# Substitutions in a nanobody against a bacterial oxidoreductase

The target was a bacterial NAD(P)-dependent oxidoreductase of the SDR family.

Target sequence: MTQHTLTTLPRDERLTGRTAIVTGSTSGLGEATAHVLAASGAHVVVHGRDTSRAQRVAEQISANGGHSSVVTGDLASSPDAARAFASRATDVLGGHVDILVNNAGIFPVGPTDALPDDDVAALLATNIRMPHDLVGALAPAMAARGSGVVVNITSWMAHVGTPGVGLYPATKAALEHLTRAWAAEFGPRGSGSTPSRPVPR

Starting nanobody, numbered sequentially along the chain: EVQLVESGGGLVQPGGSLRLSCAASGYTDEPFATGWYRQAPGKGREFVAAIFIFNITEYADSVKGRFTISRDNSKNTVYLQMNSLRAEDTAVYYCAALLDILSDEFYWGQGTQVTVSS

Predicted complex (target, then binder):
Amino acid sequence: MTQHTLTTLPRDERLTGRTAIVTGSTSGLGEATAHVLAASGAHVVVHGRDTSRAQRVAEQISANGGHSSVVTGDLASSPDAARAFASRATDVLGGHVDILVNNAGIFPVGPTDALPDDDVAALLATNIRMPHDLVGALAPAMAARGSGVVVNITSWMAHVGTPGVGLYPATKAALEHLTRAWAAEFGPRGSGSTPSRPVPR
Amino acid sequence: EVQLVESGGGLVQPGGSLRLSCAASGYTDEPFATGWYRQAPGKGREFVAAIFIFNITEYADSVKGRFTISRDNSKNTVYLQMNSLRAEDTAVYYCAALLDILSDEFYWGQGTQVTVSS
């Protein structure tokens, strides 16, 4: 199989000293994201379920003068798997994560009365629960440091869409809503507002 | 101000070809991603093809081998060459660009109609 041949990019260095995780970064949009962040100077965790594909991306990043680490896993297999991945990725990045890109996703299609139960479970686990679990594991520390960003791939460019049918579009809408909710929960607090008081009764 | 303008749509017979263009203005650096989506009457918008920085490309399964996405950075233009067109390719085709993944600068064009019929 022929791999992509990538053009060497000038490093722009705006992310020197920053760390990043890109889920599902062994192909497509995720791979491109990992390359951009590394070319900007970040230390990037490349993630996928297939070690050899993830290592290939890491080797390409290194050939372009970037810095990456591979952390593999099936993050949707359980909430504990997602949290363990977050912990391992944080450790290999030197104890902090500045950028989380929730890119991994799956796209089983089918009408509501025929989508297999395992596909329903996998779709919810991968497209909604896994980003939720990763944000829960990583965003509090970002907020405490006063720095960090979560990018959720909800306006996606490369994923196969199914035209308004089935559960997949609903998971995209859910993640779009969660993105706004997480921005409110973990973003700058108290911008022009007073502290809340408990309401009696 | 960033604008994306699609062109090249039209009426074509099955088996024919069209080339769509997406001309961008309001930025000069290579965008992180530019892609094509389509929407048939009464259906949701679906992904067709995308080109990313580093010439990484992706295609929907339904168009692989028939459609080719390409970029001419000197013209800030992305093309979709559509060959072996079928009736089911009839749709409004939209260009979309994501300028920088970290800044969430994402834009849509207004669309161009492609009609494949005898």

All structures and binding effects described here were computed, not measured.

## 1. Positions 52, 96 and 106

The first mutant carried tryptophan in place of the binder's Phe52, valine in place of Ala96 and isoleucine in place of Phe106. Phe52, in CDR2, had rested on target Gly28, Leu29 and Ala32; the two CDR3 residues had no consistent partner. The predicted result was a loss of binding, and the starting design remained the parent. No reliable binding arrangement emerged, and no single substitution could be blamed.

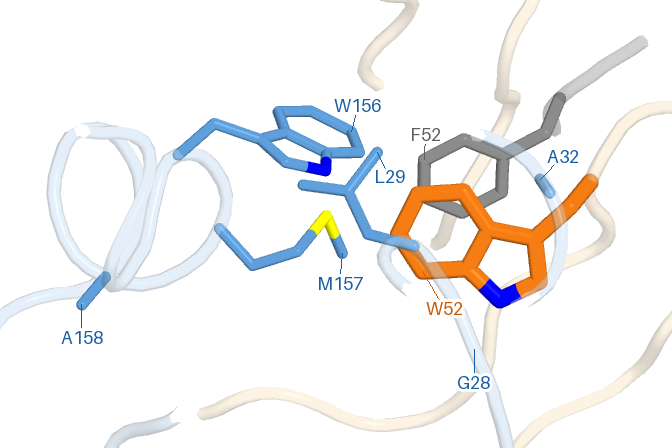
Tryptophan (orange) in place of Phe52 (gray), with target residues including Gly28, Leu29 and Ala32 in blue. Dashes in these pictures mark polar contacts in a single prediction; the text goes by what most predictions agree on, which may be fewer bonds.

## 2. Position 52

Tyrosine in place of Phe52 added a hydroxyl to the ring lying against target Gly28, Leu29 and Ala32. With it, the modelled binder appeared to bind more tightly, and it became the parent. Tyrosine touched the same residues, so the contacts did not explain the gain.

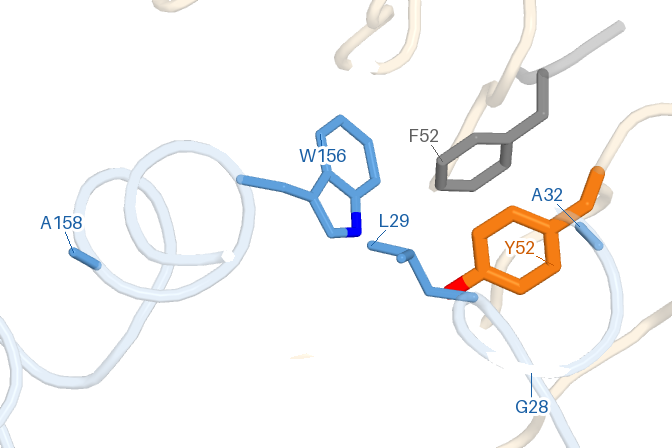
Tyrosine in place of Phe52, with target Gly28, Leu29, Ala32 and Trp156.

## 3. Position 56

Valine in place of Ile56 shortened a CDR2 side chain that met target Gly28, Glu31 and Ala32. This was predicted to make a tighter binder than the parent, and was carried forward. Valine kept those partners while the binder shifted, bringing its Phe47 onto target Ala158 and its Phe54 onto target Ala39, at the cost of some packing on target Trp156. The smaller branched group may have let the binder settle better against the helix.

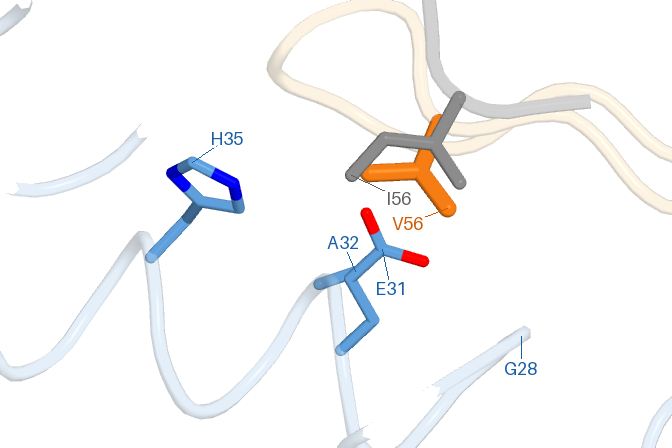
Valine in place of Ile56, with target Gly28, Glu31 and Ala32.

## 4. Position 101

Leucine in place of Ile101 moved the branch point of a CDR3 side chain touching target Leu6, Leu29 and Thr33. The computed result was a loss of binding, and the parent stood. Leucine kept these contacts and added target Ile153, but the binder moved, and its Ala33, Tyr52 and Phe106 parted from target Met157. That loss perhaps outweighed the new packing.

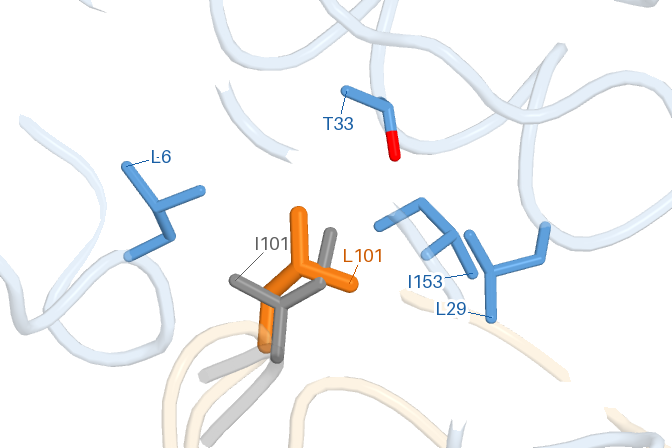
Leucine in place of Ile101, with target Leu6, Leu29, Thr33 and Ile153.

## 5. Position 104

Asparagine in place of Asp104 neutralized a CDR3 residue lying against target Arg197 and Pro198. With it, the binder was predicted to bind far less tightly, and the substitution was dropped. The mutant could not be placed on the target with confidence. Since the two side chains are similar in shape, the carboxylate's charge or its ability to accept hydrogen bonds probably mattered.

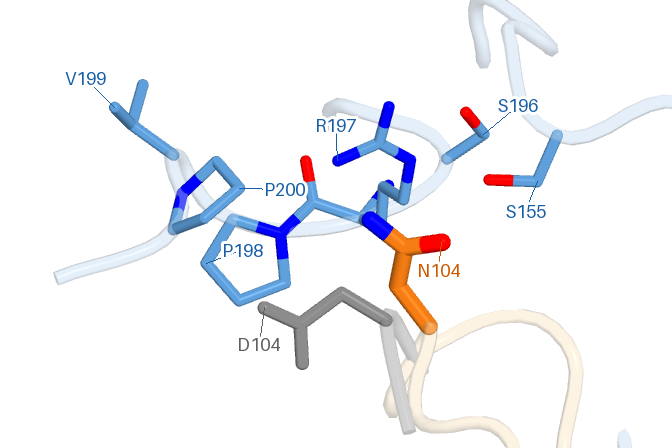
Asparagine in place of Asp104, overlaid on the parent's pose, with target Ser155, Arg197 and Pro198.

## 6. Position 103

Aspartate in place of Ser103 put a charge on a CDR3 residue that had no lasting contact with the target. This made a far looser binder in the prediction, and the parent was kept. No dependable complex emerged to explain why, though a second acid beside the binder's Asp104 might have disturbed the loop.

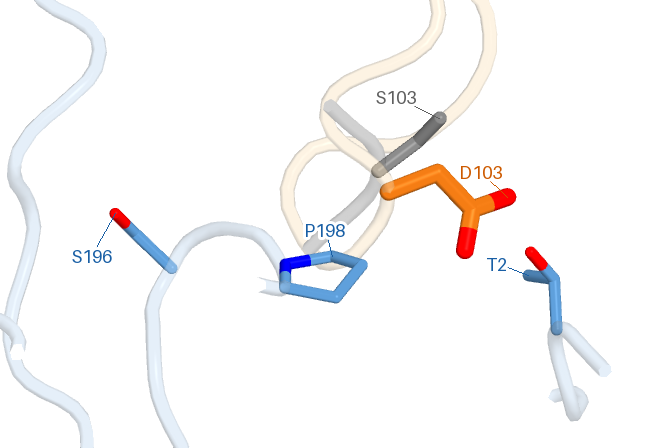
Aspartate in place of Ser103, overlaid on the parent's pose, with target Thr2, Ser196 and Pro198.

## 7. Positions 53, 101 and 106

This mutant combined proline in place of Ile53, leucine in place of Ile101 and leucine in place of Phe106. On the target, the first residue had touched Val36, the second Leu6, Leu29 and Thr33, and the third Met157 and Val160. The predicted result was a large improvement in binding, and all three substitutions entered the parent.

Pro53 stayed on target Val36, Leu101 kept target Leu29 and Thr33, and Leu106 lay against target Ser155 and Trp156. As the binder shifted, its framework residues Arg45 and Phe47 formed backbone-to-backbone hydrogen bonds with target Val160 and Ala158, respectively. This pairing with the target loop plausibly contributed, but the credit belonged to the combination, particularly as Leu101 alone had been unfavorable.

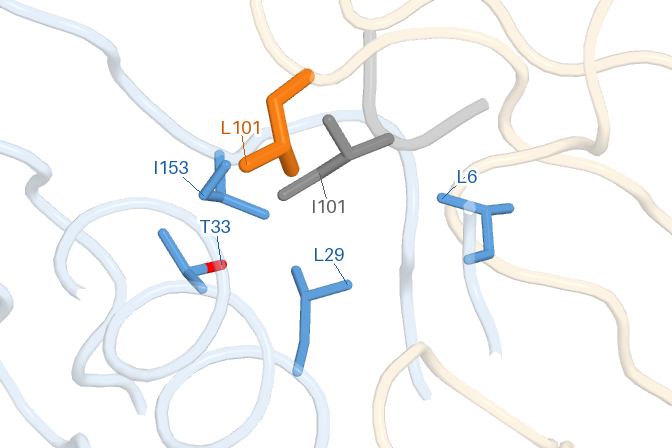
Leucine in place of Ile101, with target Leu6, Leu29, Thr33 and Ile153.

## 8. Position 33

Arginine in place of the binder's Ala33 put a long, charged chain where a CDR1 methyl group had met target Trp156. With it, the modelled binder appeared to bind far less tightly, so alanine stayed. Arginine reached target Val199 and hydrogen-bonded to the backbone of target Pro200, but lay near target Arg201. The binder shifted and lost both backbone pairings, probably through a mixture of crowding and charge repulsion.

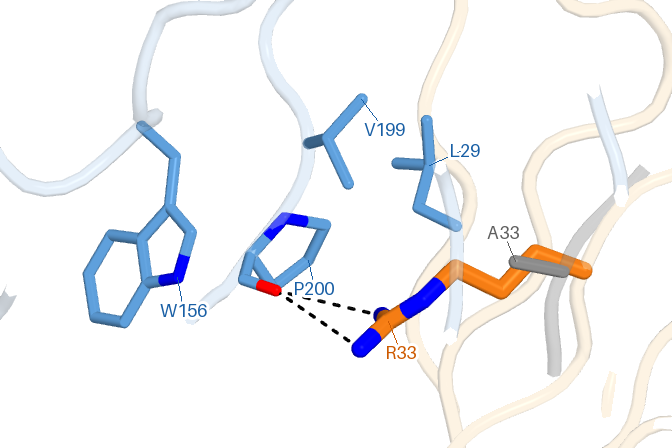
Arginine in place of Ala33, with target Trp156, Val199 and Pro200.

## 9. Position 52

Phenylalanine in place of Tyr52 removed the hydroxyl from a residue that touched target Gly28, Leu29, Ala32 and Trp156 and hydrogen-bonded to the last. The mutant was expected to be a looser binder than the parent, and was set aside. The ring kept its packing but the hydrogen bond vanished, suggesting that this bond gave tyrosine its advantage in this parent.

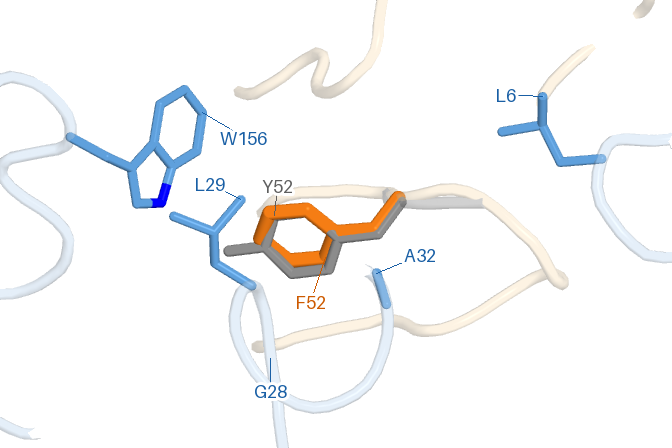
Phenylalanine in place of Tyr52, with target Gly28, Leu29, Ala32 and Trp156.

## 10. Positions 52, 96 and 106

Glycine in place of Tyr52 came with tryptophan in place of Ala96 and phenylalanine in place of Leu106. Tyr52 had bridged the target's helix and its Trp156, which the binder's Ala96 grazed and Leu106 lay against. The computed result was a large loss of binding, and none was retained. Both new rings met target Trp156, but Gly52 only brushed target Leu29, and the binder's Phe32 left target Leu29 and Ala32. A poorer hold on the helix was a likely cause, though the substitutions were not separated.

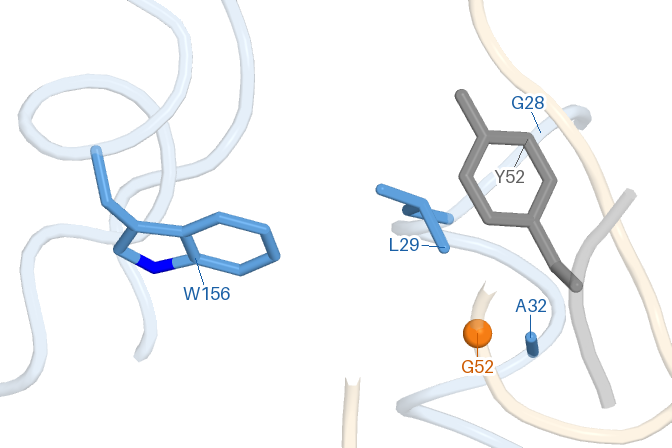
Glycine in place of Tyr52, with target Gly28, Leu29, Ala32 and Trp156.

## 11. Position 102

Serine in place of Leu102 put a small polar group at a CDR3 site that had only grazed target Val151. With it, the modelled binder appeared to bind about as tightly, and the parent was unchanged. Serine found no regular partner; leucine had presumably contributed little.

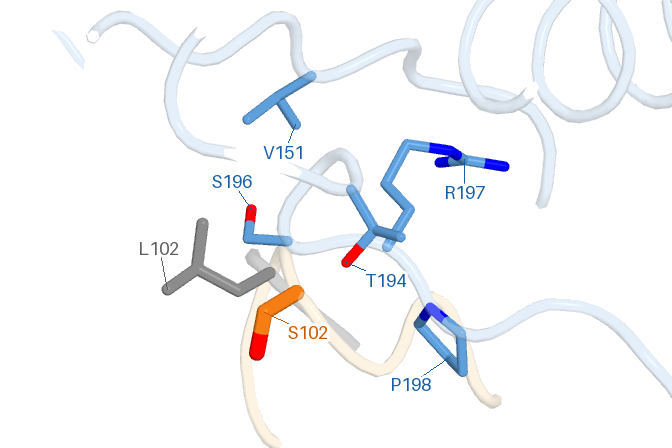
Serine in place of Leu102, with target Val151, Thr194 and Ser196.

## 12. Position 56

Alanine in place of Val56 trimmed the side chain resting on target Gly28, Glu31 and Ala32. This was predicted to make a far looser binder, and valine stayed. Alanine maintained none of those contacts. It seemed too short to reach the helix, whereas isoleucine had perhaps been bulkier than ideal.

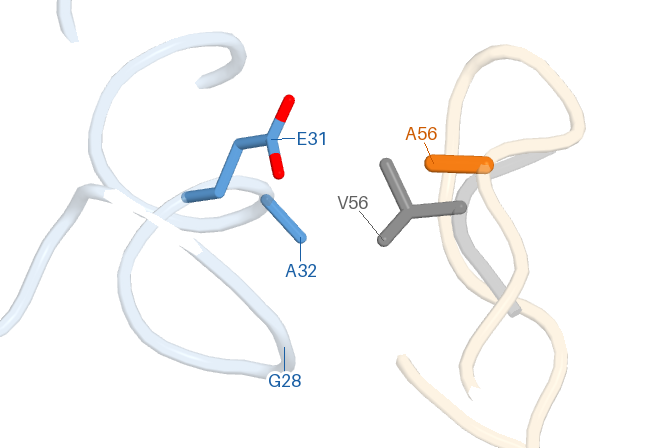
Alanine in place of Val56, with target Gly28, Glu31 and Ala32.

## 13. Positions 53, 54 and 102

This mutant had threonine in place of Pro53, methionine in place of Phe54 and lysine in place of Leu102. On the target, proline had touched Val36, phenylalanine had covered His35, Val36 and Ala39, and leucine had skimmed Val151. The predicted result was a loss of binding, and the parent stood. Thr53 only brushed target Ala32 and Val36, Met54 met target Leu9 and His35, and Lys102 had no stable partner. Thinner helix packing and rearranged backbone bonds to the target loop may both have contributed.

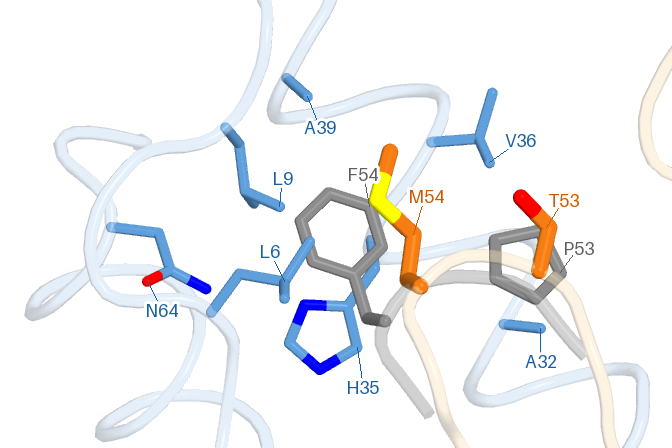
Methionine in place of Phe54 and threonine in place of Pro53, with target Leu9, His35, Val36 and Ala39.

## 14. Position 35

Tryptophan in place of the binder's Gly35 added a large ring at a CDR1 site in faint contact with target Trp156. With it, the binder was computed to bind far less tightly, so glycine stayed. The two tryptophans packed together, but the binder shifted, losing both backbone pairings and the contact between its Ala33 and target Trp156. The ring probably occupied space that the target loop needed.

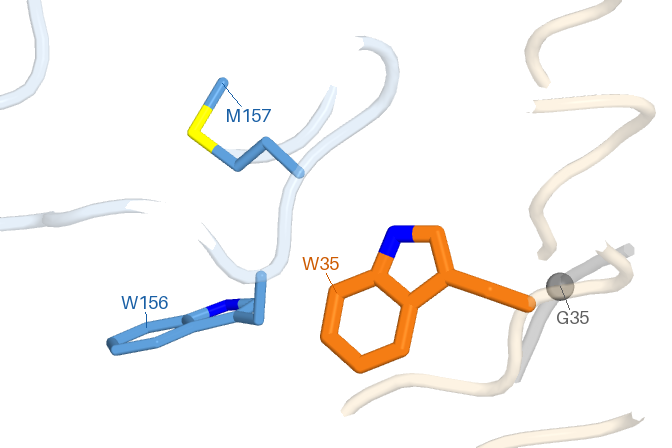
Tryptophan in place of Gly35, with target Trp156 and Met157.

## 15. Positions 52, 97 and 106

Valine in place of Tyr52 accompanied tyrosine in place of both Ala97 and Leu106. All three old residues had touched target Trp156, Ala97 only lightly; Tyr52 had also met the target helix, and Leu106 target Ser155. Together the substitutions were predicted to make a far looser binder, and were discarded. No trustworthy complex emerged, leaving lost tyrosine contacts and crowding around target Trp156 as possible causes.

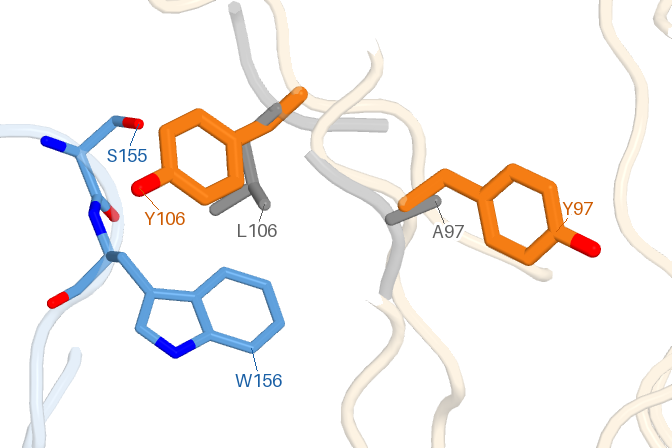
Tyrosine in place of both Leu106 and Ala97, overlaid on the parent's pose, with target Ser155 and Trp156.

## The resulting design and the target's preferences

The best design was mutant 7, predicted to bind far better than the starting nanobody. It differed from the start by Tyr52, Pro53, Val56, Leu101 and Leu106.

Final sequence: EVQLVESGGGLVQPGGSLRLSCAASGYTDEPFATGWYRQAPGKGREFVAAIYPFNVTEYADSVKGRFTISRDNSKNTVYLQMNSLRAEDTAVYYCAALLDLLSDELYWGQGTQVTVSS

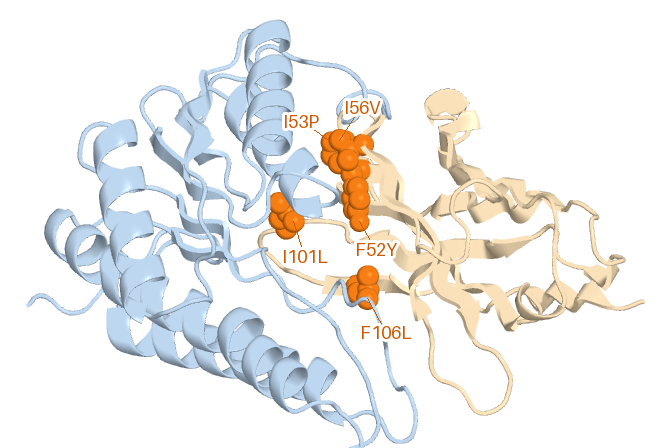
The final complex, with the target pale blue, the binder pale orange and side chains differing from the start as orange spheres.

The predictions favored a binder that held two target surfaces at once. Along the helical stretch from target Leu29 to Ala39, they favored closely fitted nonpolar groups: the binder's Phe32, Phe54 and Val56, with Pro53 and Leu101 supported only in combination with Leu106. At binder position 56, valine outdid both a larger and a smaller side chain. At position 52, tyrosine was preferred, packing on the helix while hydrogen-bonding to target Trp156.

Along the target loop from Thr154 to Val160, the favored binder left room for target Trp156 with small residues at positions 33 and 35, and flanked it with Ala50, Leu98 and Leu106. Its framework Tyr37, Arg45 and Phe47 hydrogen-bonded to the loop's backbone, and its Asp104 to target Thr154 and Ser155.

The predictions disfavored bulk at binder positions 33 and 35, an amide instead of the acid at 104, and an added acid at 103, while position 102 tolerated serine. New packing did not compensate when the backbone pairings with the target loop were lost.